Scientist: The target is a TetR family transcriptional regulator C-terminal domain-containing protein from Actinomycetes.

Target sequence: EHDLLLVEPSPASTPDEQLRESLRRVADPGLLTTPYLSLRLHLWALAQADEEFARINAAAFDRYLQGLAALIGNAVSGLSQDESRERAADIVVVQNGMWLTTLLGIDKAAIERGIARTEEIAFAPSRHQAGS

Starting binder: MSKKEIFKQILKILETAVEIAVEIGGVDEDDLLYKVRKKIKKVEKLLDDSDDDDDDDKIIELLIKALEILMELLPDFHQVLDMLEALIEYLRS

Here is the predicted structure of the unmutated complex.
């Protein structure tokens, strides 16, 4: 309930729309703020320093990954669960970079490029479709 | 990392959250902010005065109470503060 990054299912929107909205939420002005990103950075530092907090942090992260993978699998036909999860993991790498870039005060236009890149990752043709 | 070092890192996070709450709300005399700061100072004293782990349960209780107040002051930050609360609850066991 407290994860602001994932759109809840709605009968009024398609799976494609749900995924696209979730990917854009990382640039939400309420979330992409220096105070919020600073707290996230502090928590990451603590996760590096304490094995059990790393586990708690990883479990929360896994729940986000599972939700994102489900959105991808719903929006893109022909993907296995493993393929959907791999795309979700790659998207998270990009999202973390966008958050760090914002915290460091680097080019804010890079956030929109990062969103576009996560969309490219999410909606890429399946290997089956692209390679045959 | 020792438990004492973990408590100090948690205090640093709570101090950062207090600064954010002041910046957003703009009020230093808020009763809730006063209560959080008082709990933070008490934890700092326990950590500075303690040469052993006898105060850990009291420190944990104070940290959780301070965090609960901060969740009221910073409702939009609940996701990250919930993660910190889960860590503190783990240290209780």
């Amino acid at each position: 309930e407290h994860d602001l990054l994932l759109v809840e299912p709605s009968p009024a929107s398609t799976p494609d729309e749900q995924l696209r909205e979730s990917l854009r939420r990382v640039a939400d002005p309420g979330l992409l703020t220096t105070p919020y990103l600073s707290l996230r950075l502090h928590l990451w530092a603590l996760a590096q320093a304490d094995e059990e907090f790393a586990r708690i942090n990883a479990a929360a992260f896994d729940r986000y990954l599972q939700g994102l993978a489900a959105l991808i699998g719903n929006a893109v036909s022909g993907l296995s669960q493993d393929e959907s999860r791999e795309r979700a993991a790659d998207i998270v790498v990009v999202q973390n970079g966008m958050w760090l870039t914002t915290l460091l005060g680097i080019d804010k236009a890079a956030i929109e490029r990062g969103i576009a890149r996560t969309e490219e990752i999410a909606f890429a043709p399946s290997r089956h479709q692209a390679g045959s | 990392m020792s438990k004492k070092e973990i408590f100090k890192q948690i205090l640093k996070i709570l101090e950062t959250a207090v600064e954010i709450a002041v910046e957003i709300g703009g009020v230093d005399e808020d009763d809730l902010l006063y209560k959080v700061r008082k709990k933070i100072k008490k934890v700092e004293k326990l950590l500075d005065d303690s040469d052993d782990d006898d105060d850990d349960d009291k420190i944990i209780e104070l940290l959780i109470k301070a965090l609960e107040i901060l969740m009221e002051l910073l409702p939009d930050f609940h996701q990250v503060l919930d993660m910190l609360e889960a860590l503190i609850e783990y240290l209780r066991s």

None of these binders has been made or assayed, so every structure and binding effect is a prediction. What does the binder mutation A17L do?

Colleague: A17, in helix 1, has no definable partner because the starting binder has no reliable docked position. Leucine is predicted to boost binding greatly. L17 rests against target L39, and the larger nonpolar side chain probably helps anchor the helix. This mutant becomes the template for further mutations.

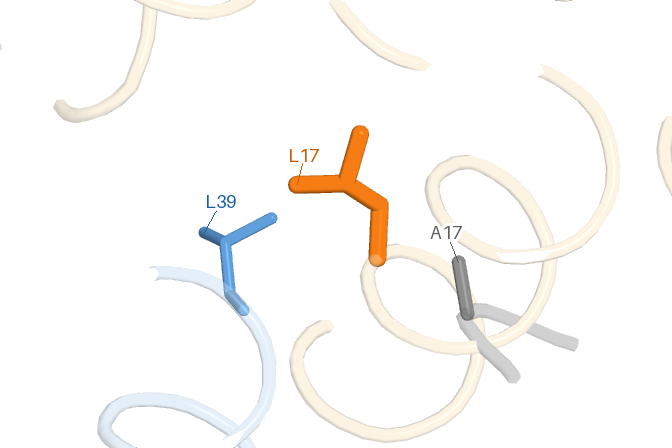
Binder mutation A17L beside target L39, with the old side chain gray, the new one orange and target residues blue. Throughout, dashed lines are the polar contacts of just the one model drawn; only those that persist from model to model count as bonds in the text.

Scientist: What about Q9I, T16N, M83P and Y90F together?

Colleague: In helix 1, Q9 grazes target L46 and T16 meets S38 and L39. In helix 4, M83 lies against target F53, I56, N57 and A60, and Y90 against E52. Predicted binding is much weaker, with no dependable pose. Proline is a suspect, since it disrupts helices and removes methionine's reach, but the mutations are not separated here.

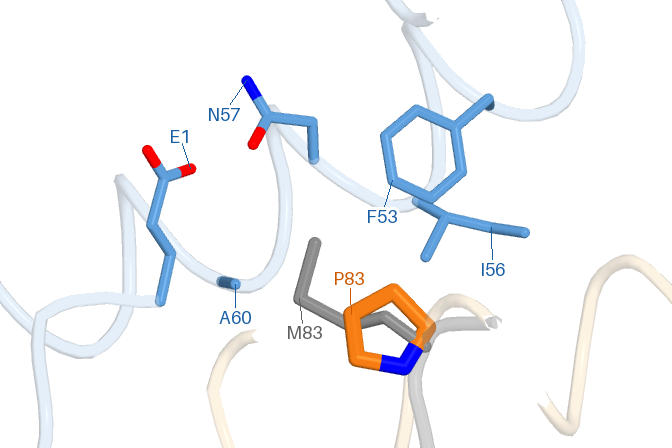
M83P overlaid on the template's pose, near target F53, I56, N57 and A60.

Scientist: And E19G, in helix 1?

Colleague: E19 has no consistent partner on the target. Glycine is expected to reduce affinity sharply, and the docking becomes uncertain. Contacts don't explain this; glycine's flexibility may destabilize the helix.

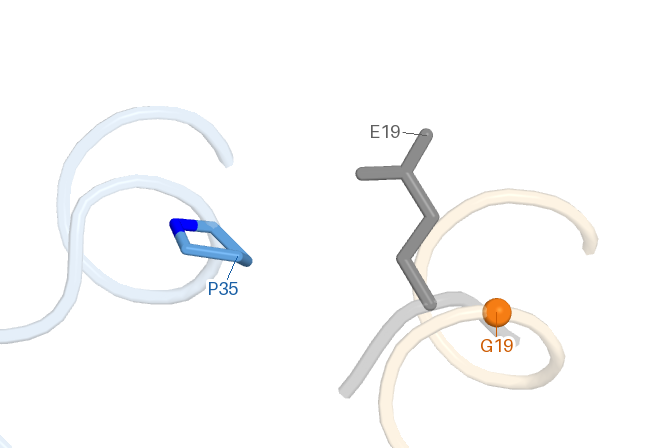
E19G near target P35.

Scientist: How do I20M, D76N, F77L and L84D fare?

Colleague: I20 touches target P35 and L39. In the loop before helix 4, D76 brushes target L4, while F77 covers L4, Y36 and L39. L84 lightly touches target L43, L46 and F53. The modelled interaction gets weaker, and the binder shifts. M20 adds target Y36, but L77 only skims L31, and N76 and D84 have no lasting contacts. Losing the aromatic ring or putting a charge near nonpolar residues could each contribute.

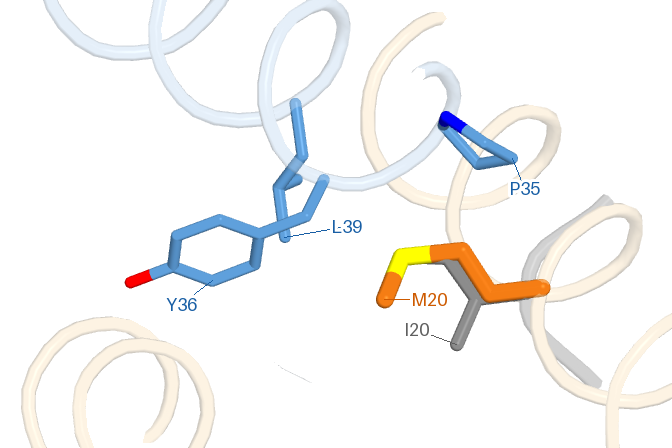
I20M with target P35, Y36 and L39.

Scientist: What happens with Q79E?

Colleague: Q79, in helix 4, leans on target D3. The mutation is predicted to be advantageous. E79 forms a salt bridge with target R63 and touches A60, which apparently outweighs having the like charge of D3 nearby. E79 joins the template.

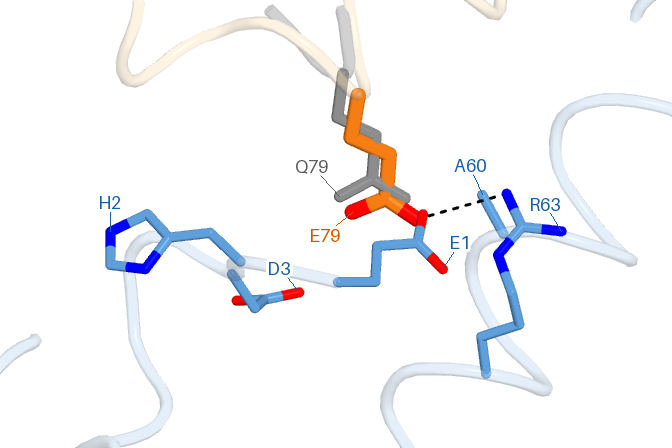
Q79E with target D3, A60 and R63.

Scientist: And D82E, along the same helix?

Colleague: D82 makes no regular contact with the target. Predicted binding is essentially unchanged. E82 keeps the charge and finds no partner either, so the template stays as it is.

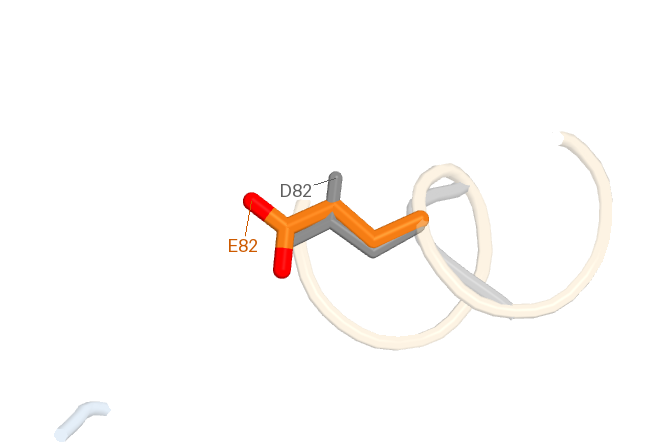
D82E, with no target residue close enough to show.

Scientist: What does I6V do?

Colleague: I6, in helix 1, sits against target D50. Valine is predicted to be tolerated, without a gain. It just reaches target L46 and D50, suggesting that a snug fit here matters little in this template. I6 stays.

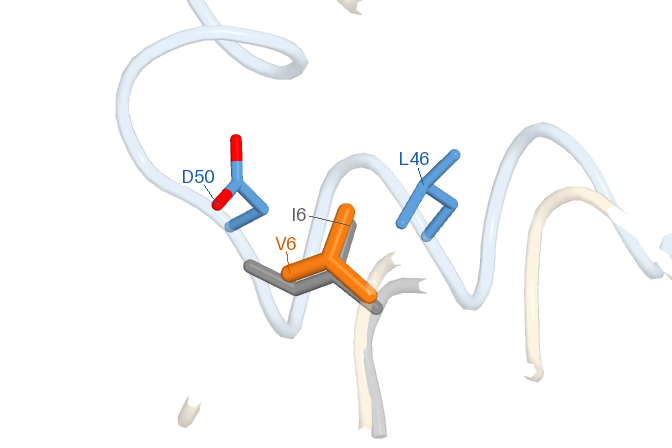
I6V with target L46 and D50.

Scientist: What about Y90F alone?

Colleague: Y90 rests on target E52. The modelled interaction is about as strong as before. F90 keeps that contact, so the hydroxyl seems dispensable. The template retains tyrosine.

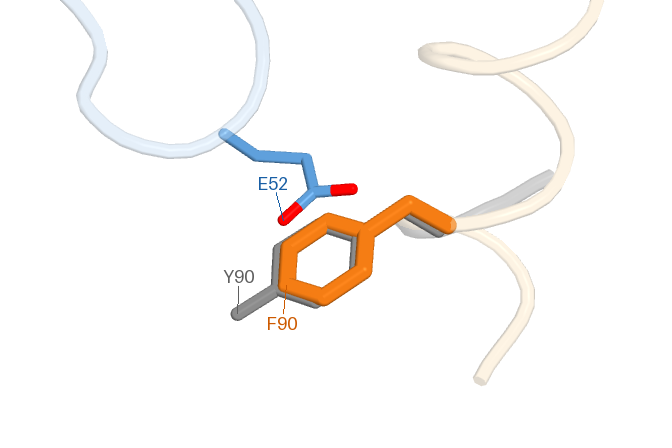
Y90F beside target E52.

Scientist: Suppose the mutant combines Q9L, T16D, D82E and A86L?

Colleague: In this template, Q9 contacts target L46, T16 contacts P35 and L39, D82 has no partner, and A86 contacts I56. The combination is expected to enhance affinity. L9 spans target A45 and L46. D16 hydrogen-bonds to target S38, H42 and the backbone of L39. L86 stays on target I56, and E82 remains unengaged. Binder I6 also gains target L46 and A49, and I13 gains L39. The hydrogen bonds and added nonpolar packing are plausible causes, though no mutation can take sole credit. All four enter the template.

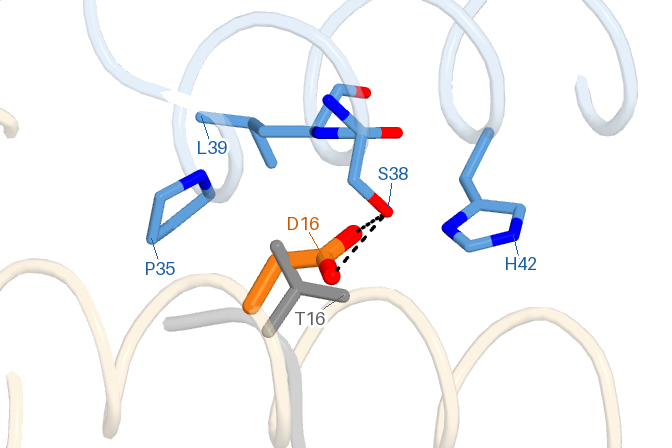
T16D with target P35, S38, L39 and H42.

Scientist: How about E23D, F77V, L86F and Y90F?

Colleague: E23, in helix 1, lies on target T33 and P35. F77 covers target L4, Y36 and L39, L86 meets I56, and Y90 meets E52. This set is predicted to be very damaging, leaving no credible pose. Y90F was harmless alone, so shortening residues 23 and 77 or enlarging residue 86 seems more likely to be responsible.

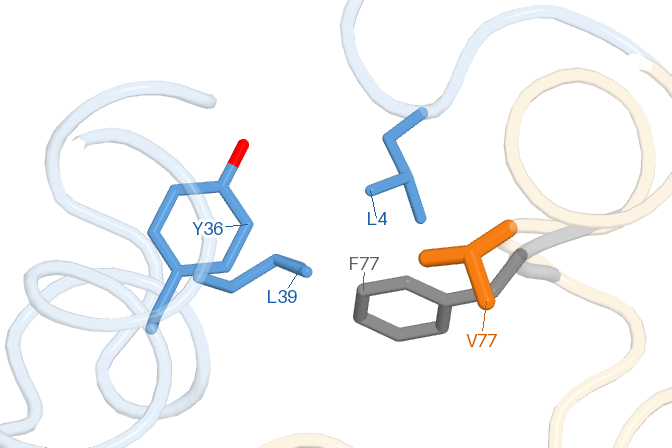
F77V superimposed on the template's pose, near target L4, Y36 and L39.

Scientist: And E23Q, D76S, F77H and H78F?

Colleague: E23 and F77 have those same partners, while D76 touches target L4 and H78 touches E1. The mutant is predicted to diminish binding. Q23 hydrogen-bonds to target T33 and F78 finds L31, but S76 disengages and H77 keeps only a glancing contact with L4. The binder moves, losing the salt bridge from E79 to target R63 and the packing of I13 on target L43 and L46. The new contacts apparently cannot make up for those losses.

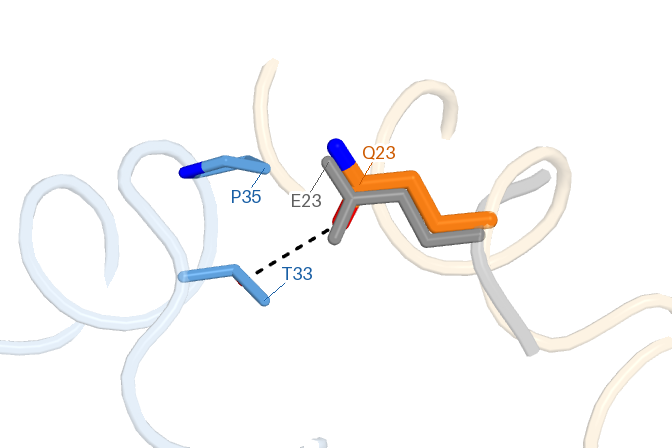
E23Q with target T33 and P35.

Scientist: What comes of L17W, D76A, V80I and L87M?

Colleague: L17 contacts target L39, and D76 contacts L4. In helix 4, V80 meets target L43, and L87 meets L46, E52 and F53. Predicted binding is far weaker. A76 scarcely reaches target L4, although W17 spreads over P35, Y36 and L39, I80 adds Y36, L39 and R40, and M87 reaches L43 and I56. The pose shifts, and binder I6, L9 and K12 lose target A49, A45 and H42, respectively. The added bulk may push helix 1 out of place.

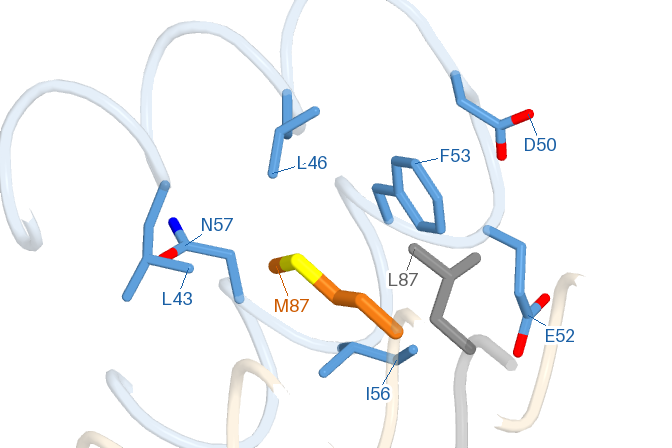
L87M with target L43, L46, E52, F53 and I56.

Scientist: What does L9M do?

Colleague: L9 sits on target A45 and L46. The modelled interaction gets much weaker, and no convincing pose remains. Leucine's shape may fit better than flexible methionine, but the contacts don't explain so large a drop, especially as earlier templates dock with glutamine here.

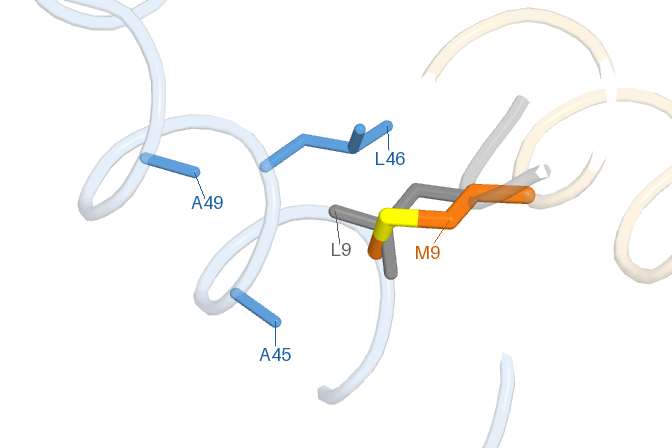
L9M with target A45, L46 and A49.

Scientist: And L87D?

Colleague: L87 nestles against target L46, E52 and F53. Aspartate is predicted to diminish binding severely, with no reliable docking. It would probably bury a negative charge against nonpolar side chains, close to the acidic E52.

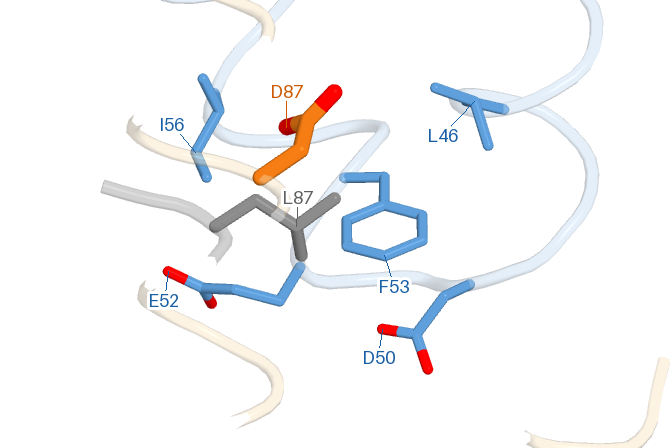
L87D with target L46, D50, E52 and F53.

Scientist: What about D76W, in the loop?

Colleague: D76 lies against target L4. Tryptophan is expected to reduce affinity greatly. W76 only brushes target H2 and L4, while binder I6, I13 and L87 lose target A49, L46 and E52, respectively. Every mutant replacing D76 has weaker predicted binding, so aspartate may help shape the loop, though only this one isolates the position.

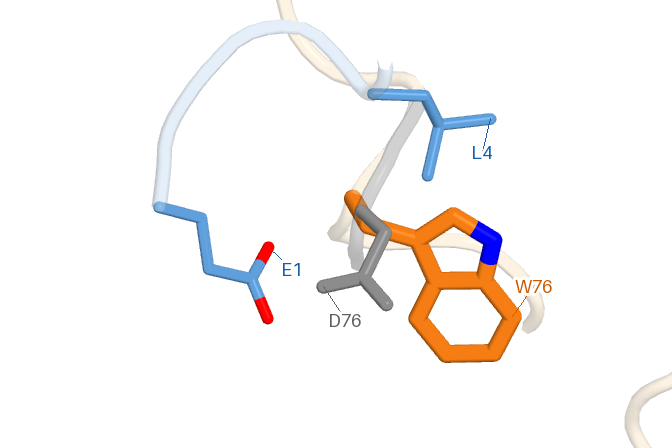
D76W with target E1 and L4.

Scientist: How do M1V, I13T, H78N and V80I fare together?

Colleague: M1 touches target A49, and I13, in helix 1, contacts L39, H42, L43 and L46. H78 meets target E1, and V80 meets L43. Predicted binding holds about steady. V1 and I80 keep their partners, T13 retains only target L39 and H42, and N78 grazes D3. Binder F77 loses target L39 and L87 loses E52, but I10 picks up L46 and E79 hydrogen-bonds to the backbone of E1. Gains may offset losses, and the template is unchanged.

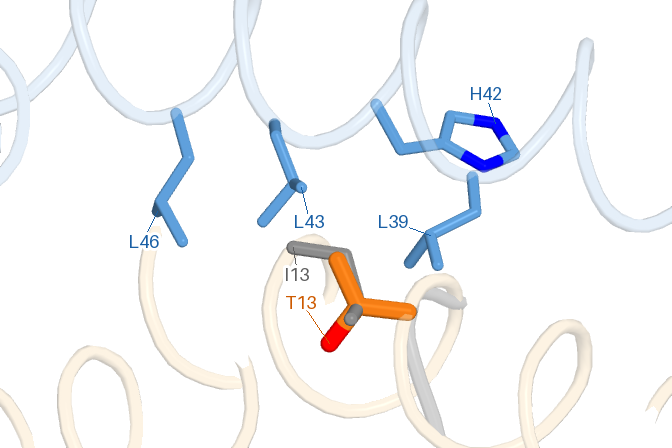
I13T with target L39, H42, L43 and L46.

Scientist: What happens with M83V?

Colleague: M83 stretches across target F53, I56, N57 and A60. Valine is predicted to be highly damaging, and the binder has no settled position. Like proline, it is short and less suited to a helix, so it probably cannot fill this patch.

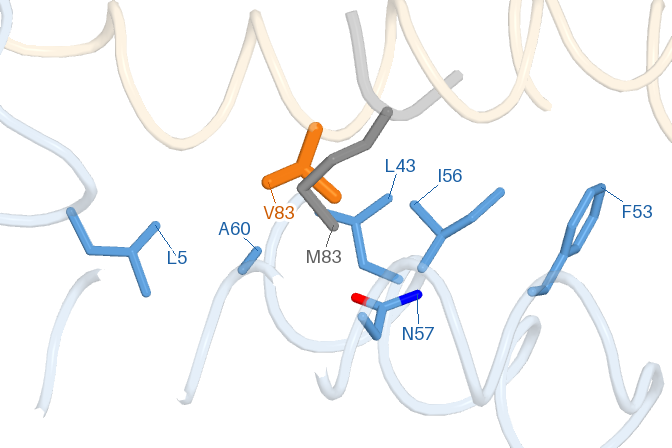
M83V with target F53, I56, N57 and A60.

Scientist: And L86M?

Colleague: L86 rests against target I56. The swap is predicted to be tolerated, with no real improvement. M86 keeps the contact, suggesting that either nonpolar chain serves. The template keeps leucine.

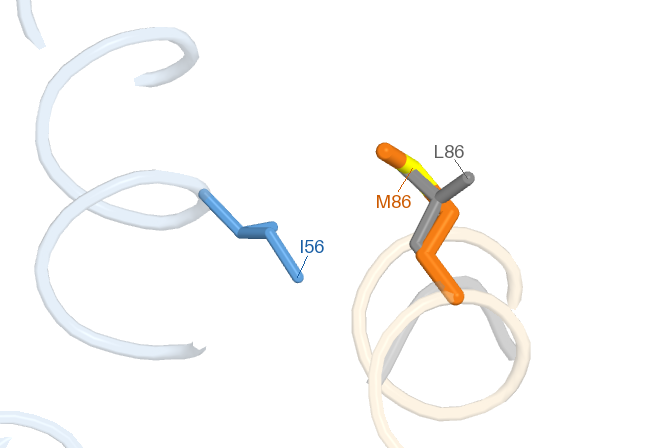
L86M beside target I56.

Scientist: Which design comes out best overall?

Colleague: The template carrying Q9L, T16D, L17 in place of alanine, Q79E, D82E and A86L. Its predicted binding is far stronger than the starting binder's, and its modelled interface is well defined.

Final binder: MSKKEIFKLILKILEDLVEIAVEIGGVDEDDLLYKVRKKIKKVEKLLDDSDDDDDDDKIIELLIKALEILMELLPDFHEVLEMLELLIEYLRS

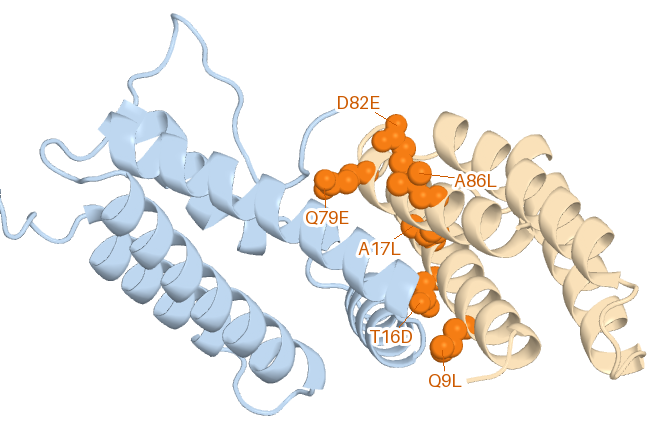
The final complex, with the target pale blue, the binder pale orange and side chains that differ from the start as orange spheres.

Scientist: So what does this target want from a binder?

Colleague: The predictions favor nonpolar side chains from helices 1 and 4 against the target surface around L39, L43, L46, F53 and I56. Single mutations give the clearest support for binder L17 on target L39, L9 on A45 and L46, M83 across F53, I56, N57 and A60, and L87 on L46 and F53. Binder I13, I20, F77 and V80 extend that packing, though their individual contributions are untested.

Among polar residues, the predictions favor glutamate at binder position 79 to pair with target R63, and aspartate at 76 beside target L4. Binder D16 hydrogen-bonds to target S38 and H42, but its support comes from a combined mutant. Binder positions 6, 82, 86 and 90 accept the conservative swaps tried.

The predictions argue against glycine at binder position 19, methionine at 9, tryptophan at 76, a short side chain at 83 and a negative charge at 87. They also discourage adding bulk that makes new contacts while displacing the rest of the interface.